# Side-chain replacements in a nanobody against ZapA

The target was cell division protein ZapA from Alphaproteobacteria.

Target sequence: MGIVNLKFRNHNIQFECDNEERVITLSERLKKKIENFSNIKGATDTKLMFLVALMLEDEVDNLSKELEQTKVQLDEESESNNDVLCDTLNYVAEYLENIAER

Starting nanobody, numbered sequentially along the chain: QVQLQESGGGLVQAGGSLRLSCAASGGTYRIYVMGWFRQAPGKEREFVAASSGSGGVTYYADSVRGRFTISRDNAKNTVYLEMNSLKPEDTAVYYCAAFAVRPDYSGGSLGDDFWGQGTQVTVSS

Predicted starting complex, target first:
């Protein structure tokens, strides 16, 4: 556990974290997203942070839906592969049993 | 690389309407925002409107709120700006922007922004 101190304009935030380098990287990504909207006249830092947070929540929702669809597809493929494997093993077992009865 | 192609600019009389389009193509980036900025001669580029990745969140500069509408067609990866009640002060080159992230399994990407070449909108008195 380490301590990281992040600065954004006139704001300072201090965390304890288990991966300081990762938190710094995430902070820089967030700052870039906020600066993309910095040309909005009259926007306070709070408004910009809320706007960016809302757009990130939209992306999290989209990713969650994509993840769920991918999980369903993988489960369907795994069930199909297991069925093929079971059929193959049964065929081999029946073949070997026939040879042994001779 | 994301490529952005604007269309729909032109000359229009004050009070008129125009519809801008911007199609995004190429690359493996996830685009989390598409939007419009504009730059009049001798001025800095300014924000106009933005739409989130789903299109469910939109935001407008105060100078255009109520007159301009941003929308998305996610099937075509295209963003639109419907501009109504145009004023001479809306005259500018309008740039489409896409704010994107790479799917970064290497840990190095901070995100990227892509810009179109711009389309001229001229509003006559």
């Amino acid at each position: 556990m380490g301590i990281v101190n992040l600065k954004f304009r006139n704001h300072n935030i201090q965390f304890e974290c288990d991966n300081e380098e990762r938190v710094i990287t995430l902070s820089e990504r967030l700052k870039k997203k906020i600066e993309n909207f910095s040309n909005i006249k009259g926007a306070t830092d709070t408004k910009l942070m809320f706007l960016v947070a809302l757009m990130l929540e939209d992306e999290v929702d989209n990713l969650s839906k994509e993840l769920e669809q991918t999980k369903v597809q993988l489960d369907e493929e795994s069930e199909s592969n297991n069925d093929v494997l079971c059929d193959t093993l049964n065929y081999v077992a029946e073949y070997l049993e026939n040879i042994a009865e001779r | 690389q994301v490529q952005l192609q604007e269309s729909g600019g032109g000359l229009v009389q004050a009070g008129g309407s125009l519809r801008l389009s911007c199609a995004a193509s190429g690359g493996t980036y996830r685009i989390y925002v598409m939007g419009w900025f504009r730059q009049a001669p001798g001025k800095e580029r300014e924000f106009v409107a933005a739409s989130s990745g789903s299109g469910g969140v939109t935001y407008y500069a105060d100078s255009v709120r109520g007159r301009f509408t941003i929308s998305r067609d996610n099937a075509k990866n295209t963003v639109y700006l419907e501009m109504n009640s145009l004023k001479p002060e809306d005259t500018a080159v309008y740039y489409c922007a896409a704010f994107a992230v790479r799917p970064d399994y290497s840990g190095g990407s901070l995100g990227d922004d892509f810009w179109g070449q711009g389309t001229q909108v001229t509003v006559s008195s």

All structures and changes in binding described here were predicted by computation, and none was confirmed by measurement.

## 1. p.Val33Phe and p.Ser52Ile

The first mutant enlarged the nanobody's Val33 in CDR1 and removed the hydroxyl of Ser52 in CDR2. Neither had assignable contacts, because the starting design, the first incumbent, could not be placed reliably on ZapA. The mutant was predicted to bind more weakly, and its position was equally uncertain.

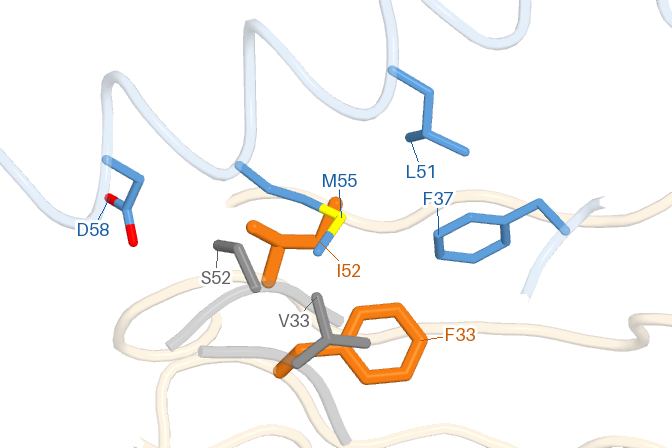
Replacements p.Val33Phe and p.Ser52Ile, with old side chains gray, new ones orange, and target Phe37, Leu51, Met55 and Asp58 blue. Dashes in these pictures mark polar contacts in a single prediction; the discussion ignores those that don't recur across predictions.

## 2. p.Tyr59Ile and p.Ser109Gly

Here the binder exchanged an aromatic ring in CDR2 for a branched chain and lost a small polar side chain in CDR3. The pair was predicted to impair binding. No dependable model of the complex emerged to explain why.

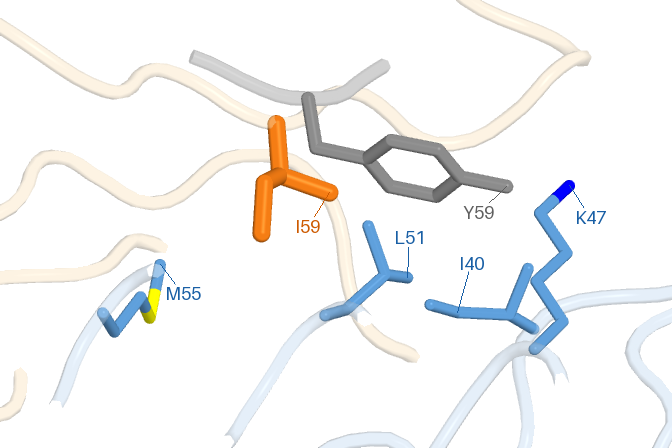
Replacement p.Tyr59Ile with target Ile40, Lys47, Leu51 and Met55.

## 3. p.Val33Ile and p.Phe99Tyr

These conservative replacements added a methylene to CDR1 and a hydroxyl to CDR3. Together they were computed to be unfavorable, and the binding mode remained unresolved.

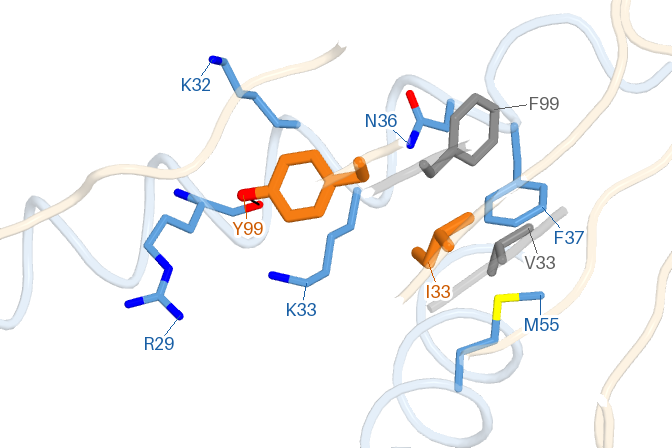
Replacements p.Val33Ile and p.Phe99Tyr with target Arg29, Lys32, Lys33, Asn36, Phe37 and Met55.

## 4. p.Ser54Arg and p.Ser109Ile

Two binder serines gave way to a long cation in CDR2 and a hydrophobic residue in CDR3. Weaker binding was predicted, again without trustworthy contacts to interpret.

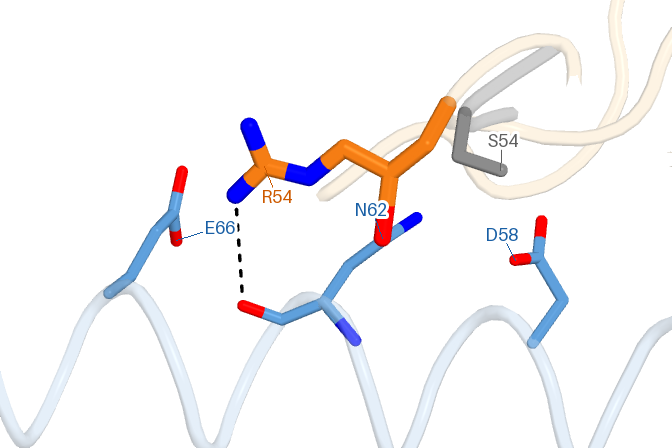
Replacement p.Ser54Arg with target Asp58, Asn62 and Glu66.

## 5. p.Ser54Asn and p.Asp104Gln

This mutant placed amides in CDR2 and CDR3, removing a negative charge from the latter. It was predicted to bind more weakly than the incumbent and found no clear site on the target.

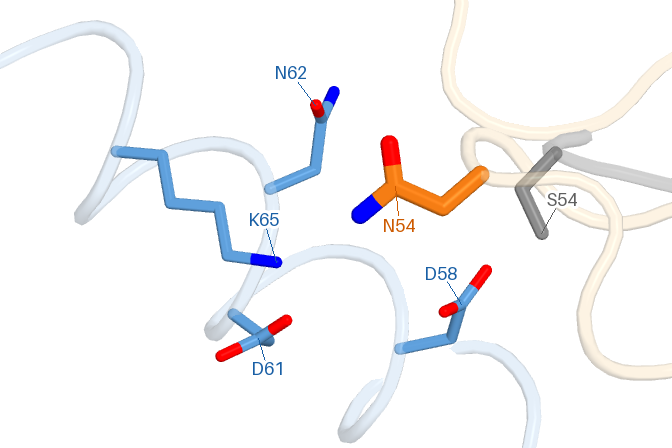
Replacement p.Ser54Asn with target Asp58, Asp61, Asn62 and Lys65.

## 6. p.Gly53Trp and p.Phe99Ile

A bulky indole was added at the binder's flexible Gly53 in CDR2, while CDR3 lost the ring of Phe99. The combination was computed to be unfavorable. Its placement was doubtful, and the starting design remained the incumbent.

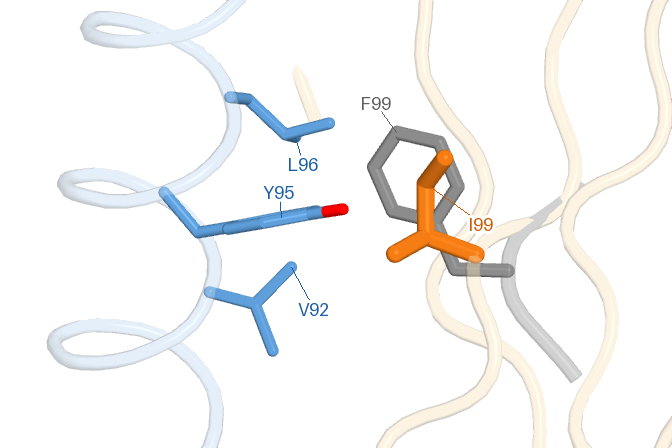
Replacement p.Phe99Ile with target Val92, Tyr95 and Leu96, the old binder laid onto the new pose.

## 7. p.Val101Ile

The binder's Val101 in CDR3, which had no assignable partner, was lengthened by one carbon. The mutant was predicted to bind far more tightly and became the incumbent.

The nanobody now adopted a credible pose, with Ile101 making a backbone hydrogen bond to target Lys33. Valine offers the same backbone, so this bond alone did not explain the gain. The larger side chain may have helped seat the loop against the target helix.

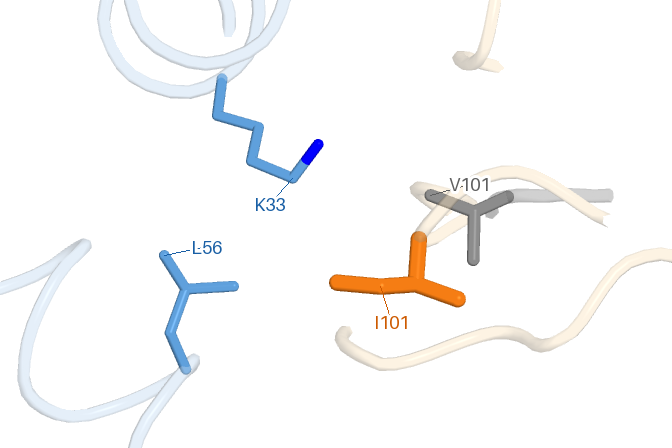
Replacement p.Val101Ile with target Lys33 and Leu56.

## 8. p.Ser52His

In the new incumbent, the binder's Ser52 lay against target Asp58 and hydrogen-bonded to it. Histidine in its place was predicted to impair binding severely, and the defined pose was lost. A short hydroxyl side chain suits a nearby carboxylate, whereas an imidazole probably could not bond to it from the same distance.

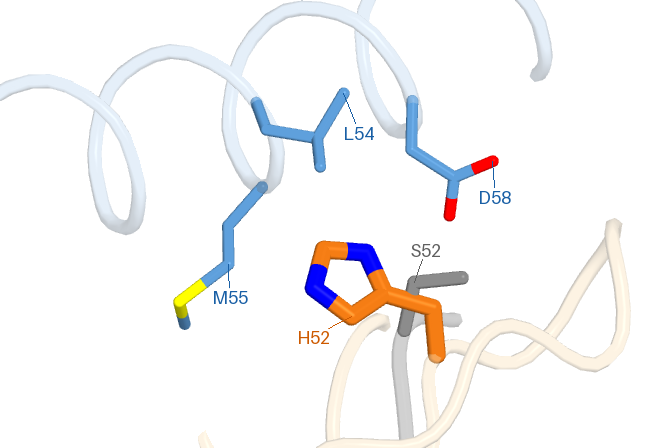
Replacement p.Ser52His with target Leu54, Met55 and Asp58.

## 9. p.Arg30Lys

The binder's Arg30 in CDR1 formed salt bridges with target Glu59 and Glu66 and rested on Leu63. Its replacement by lysine was computed to be strongly unfavorable, leaving no reliable pose. Since the charge was preserved, shape probably mattered: arginine reaches farther, and its broad guanidinium group can engage two carboxylates more readily.

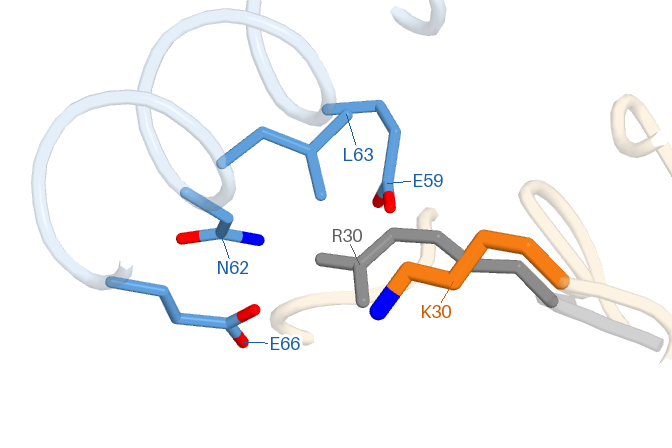
Replacement p.Arg30Lys with target Glu59, Asn62, Leu63 and Glu66.

## 10. p.Gly53Trp and p.Phe99Ile

The replacements of mutant 6 were now made alongside Ile101. The binder's Gly53 only grazed target Asp58, Glu59 and Asn62, while its Phe99 leaned on Asn36 and Phe37. Much weaker binding was predicted, with no settled orientation. Loss of aromatic packing or a poor fit of the indole could have been responsible, but the two were not separated.

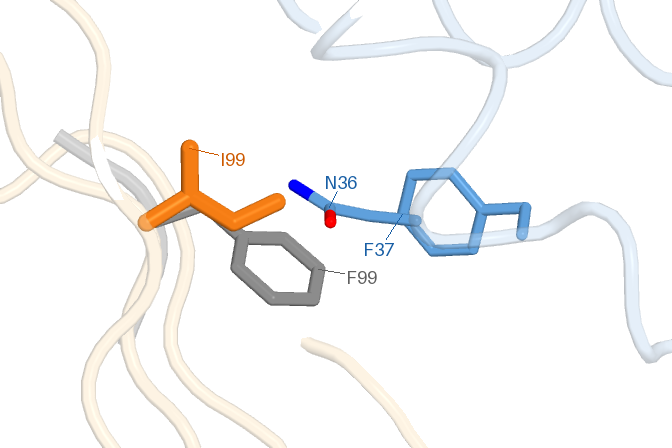
Replacement p.Phe99Ile with target Asn36 and Phe37.

## 11. p.Gly53Pro

Proline alone replaced the binder's Gly53, at the fringe of target Asp58, Glu59 and Asn62. Predicted binding was essentially unchanged, and the incumbent was kept.

Pro53 merely brushed target Glu59. The binder's Val57 gained packing against Asp58, and its Ile101 against Lys33 and Met55. However, its Arg30 lost the Glu59 salt bridge and the Leu63 contact, and its Tyr32 left Lys33. These shifts may have cancelled out, and glycine's flexibility appeared dispensable.

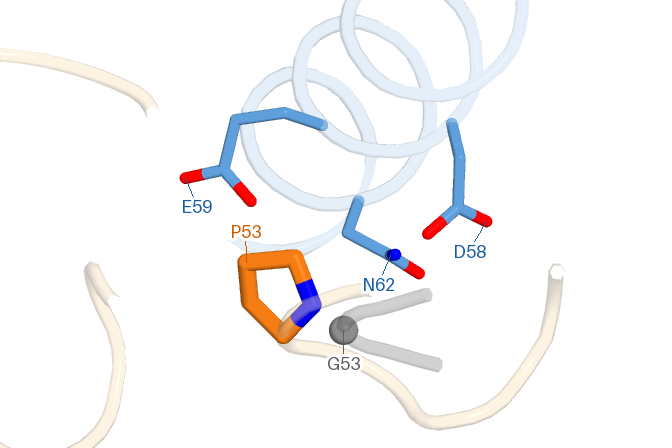
Replacement p.Gly53Pro with target Asp58, Glu59 and Asn62.

## 12. p.Tyr32Asp

The binder's Tyr32 in CDR1, nestled among target Lys33, Met55, Leu56 and Glu59, was changed to aspartate. This was predicted to impair binding greatly, and the complex became ill defined. The likely cost was the ring that covered this partly hydrophobic patch, perhaps compounded by a negative charge near Glu59.

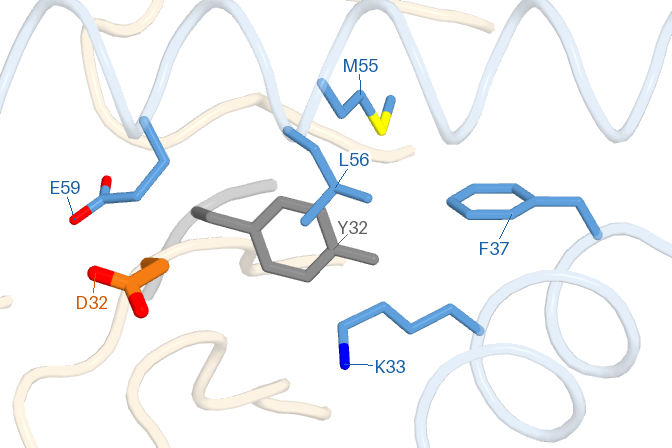
Replacement p.Tyr32Asp with target Lys33, Phe37, Met55, Leu56 and Glu59.

## 13. p.Tyr32Thr and p.Ser52Glu

This mutant changed both the binder's tyrosine over target Met55 and Leu56 and its serine bonded to target Asp58. It was predicted to bind far more weakly and could not be positioned with confidence. Threonine may have left the patch uncovered, and glutamate may have repelled Asp58. Either might have sufficed.

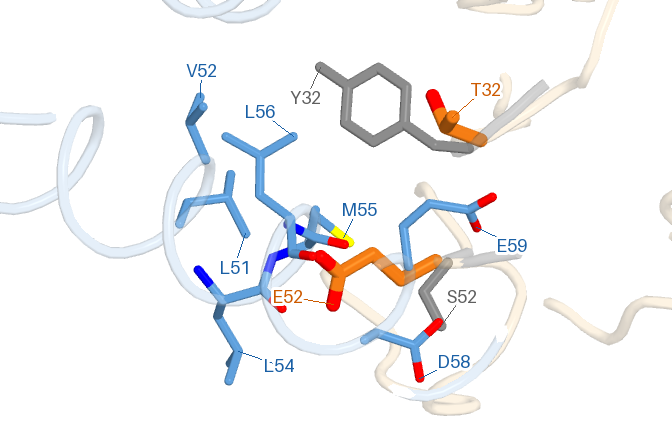
Replacements p.Tyr32Thr and p.Ser52Glu with target Leu51, Val52, Leu54, Met55, Leu56, Asp58 and Glu59, the mutant laid onto the earlier design's pose.

## 14. p.Tyr32His and p.Phe99Ile

Two binder aromatics were replaced together: Tyr32, on the target patch around Met55, and Phe99, beside target Asn36 and Phe37. The result was computed to be highly unfavorable, without a convincing pose. Both new side chains were smaller, suggesting lost packing, although neither could be blamed individually.

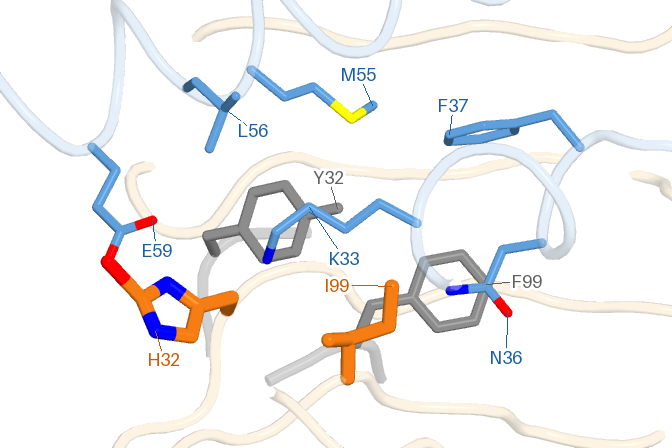
Replacements p.Tyr32His and p.Phe99Ile with target Lys33, Asn36, Phe37, Met55, Leu56 and Glu59.

## 15. p.Gly53Arg and p.Pro103Gly

The binder's Gly53 made only glancing contact with target Asp58, Glu59 and Asn62, and its Pro103 in CDR3 had no persistent partner. Arginine and glycine at these respective positions were predicted to improve binding, and the mutant became the incumbent.

Arg53 formed a salt bridge with target Glu59, made a backbone hydrogen bond to Asp58 and lay along Asn62. Gly103 still lacked a steady partner, but the binder's Leu110 now met target Lys32, and its Asp112 hydrogen-bonded to Asn36. A cation plausibly suited the acidic surface, while glycine may have let CDR3 relax. Neither replacement was tested alone, so the credit belonged to the pair.

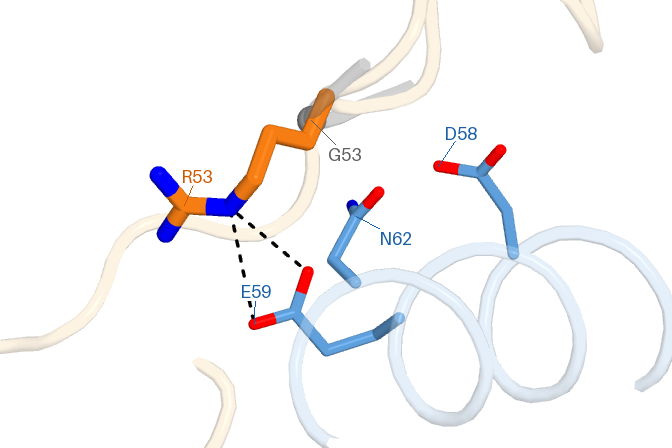
Replacement p.Gly53Arg with target Asp58, Glu59 and Asn62.

## 16. p.Asp112Glu

The binder's Asp112 in CDR3, which formed a salt bridge with target Lys32 and a hydrogen bond with Asn36, was extended by one methylene. The mutant was predicted to bind more weakly and was not carried forward. Glu112 held no lasting contact, and the binder's Leu110 also lost Lys32. The longer side chain probably put the carboxylate out of register with both partners.

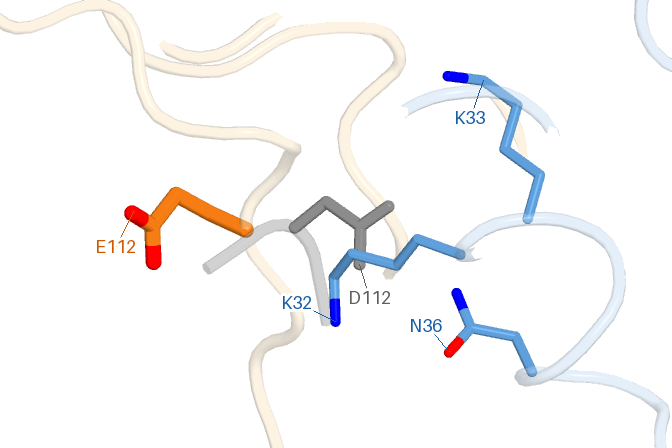
Replacement p.Asp112Glu with target Lys32, Lys33 and Asn36.

## The best design and what ZapA favored

Mutant 15, carrying p.Gly53Arg, p.Val101Ile and p.Pro103Gly, was the best overall. It was predicted to bind far more tightly than the starting nanobody, although its interface was modelled with only moderate confidence.

Final sequence: QVQLQESGGGLVQAGGSLRLSCAASGGTYRIYVMGWFRQAPGKEREFVAASSRSGGVTYYADSVRGRFTISRDNAKNTVYLEMNSLKPEDTAVYYCAAFAIRGDYSGGSLGDDFWGQGTQVTVSS

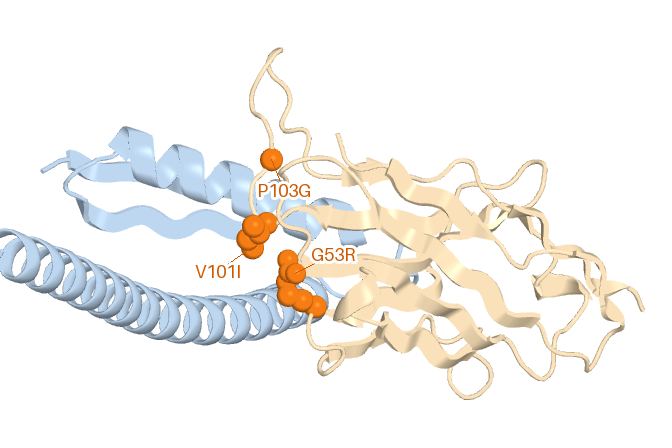
The final complex, with the target pale blue, the binder pale orange and side chains differing from the start as orange spheres.

The modelled site comprised two helical stretches of ZapA and a loop between them. Against the acidic stretch of Asp58, Glu59 and Glu66, the predictions favored arginine at binder position 30 and a small hydrogen-bonding serine at 52. They also favored Arg53, at least when paired with Gly103. Against the basic stretch, they favored the short carboxylate of binder Asp112 facing target Lys32, and isoleucine over valine at binder position 101, beside target Lys33.

Between these charged regions, the predictions favored a large aromatic at binder position 32, over target Met55 and Leu56. Binder Phe99 and Val33 against target Phe37, and binder Tyr59 against target Ile40 and Leu51, also appeared worth keeping, although none was varied alone. The binder's framework contributed untested contacts, with Phe37, Arg45 and Phe47 meeting the target loop at Asn39 and Glu46 pairing with target Lys41.

The predictions argued against shrinking the binder's interface aromatics, crowding its position 52, or assuming that residues of like charge were interchangeable. At binder positions 30 and 112, the favored side chain supplied the appropriate reach and shape as well as the charge.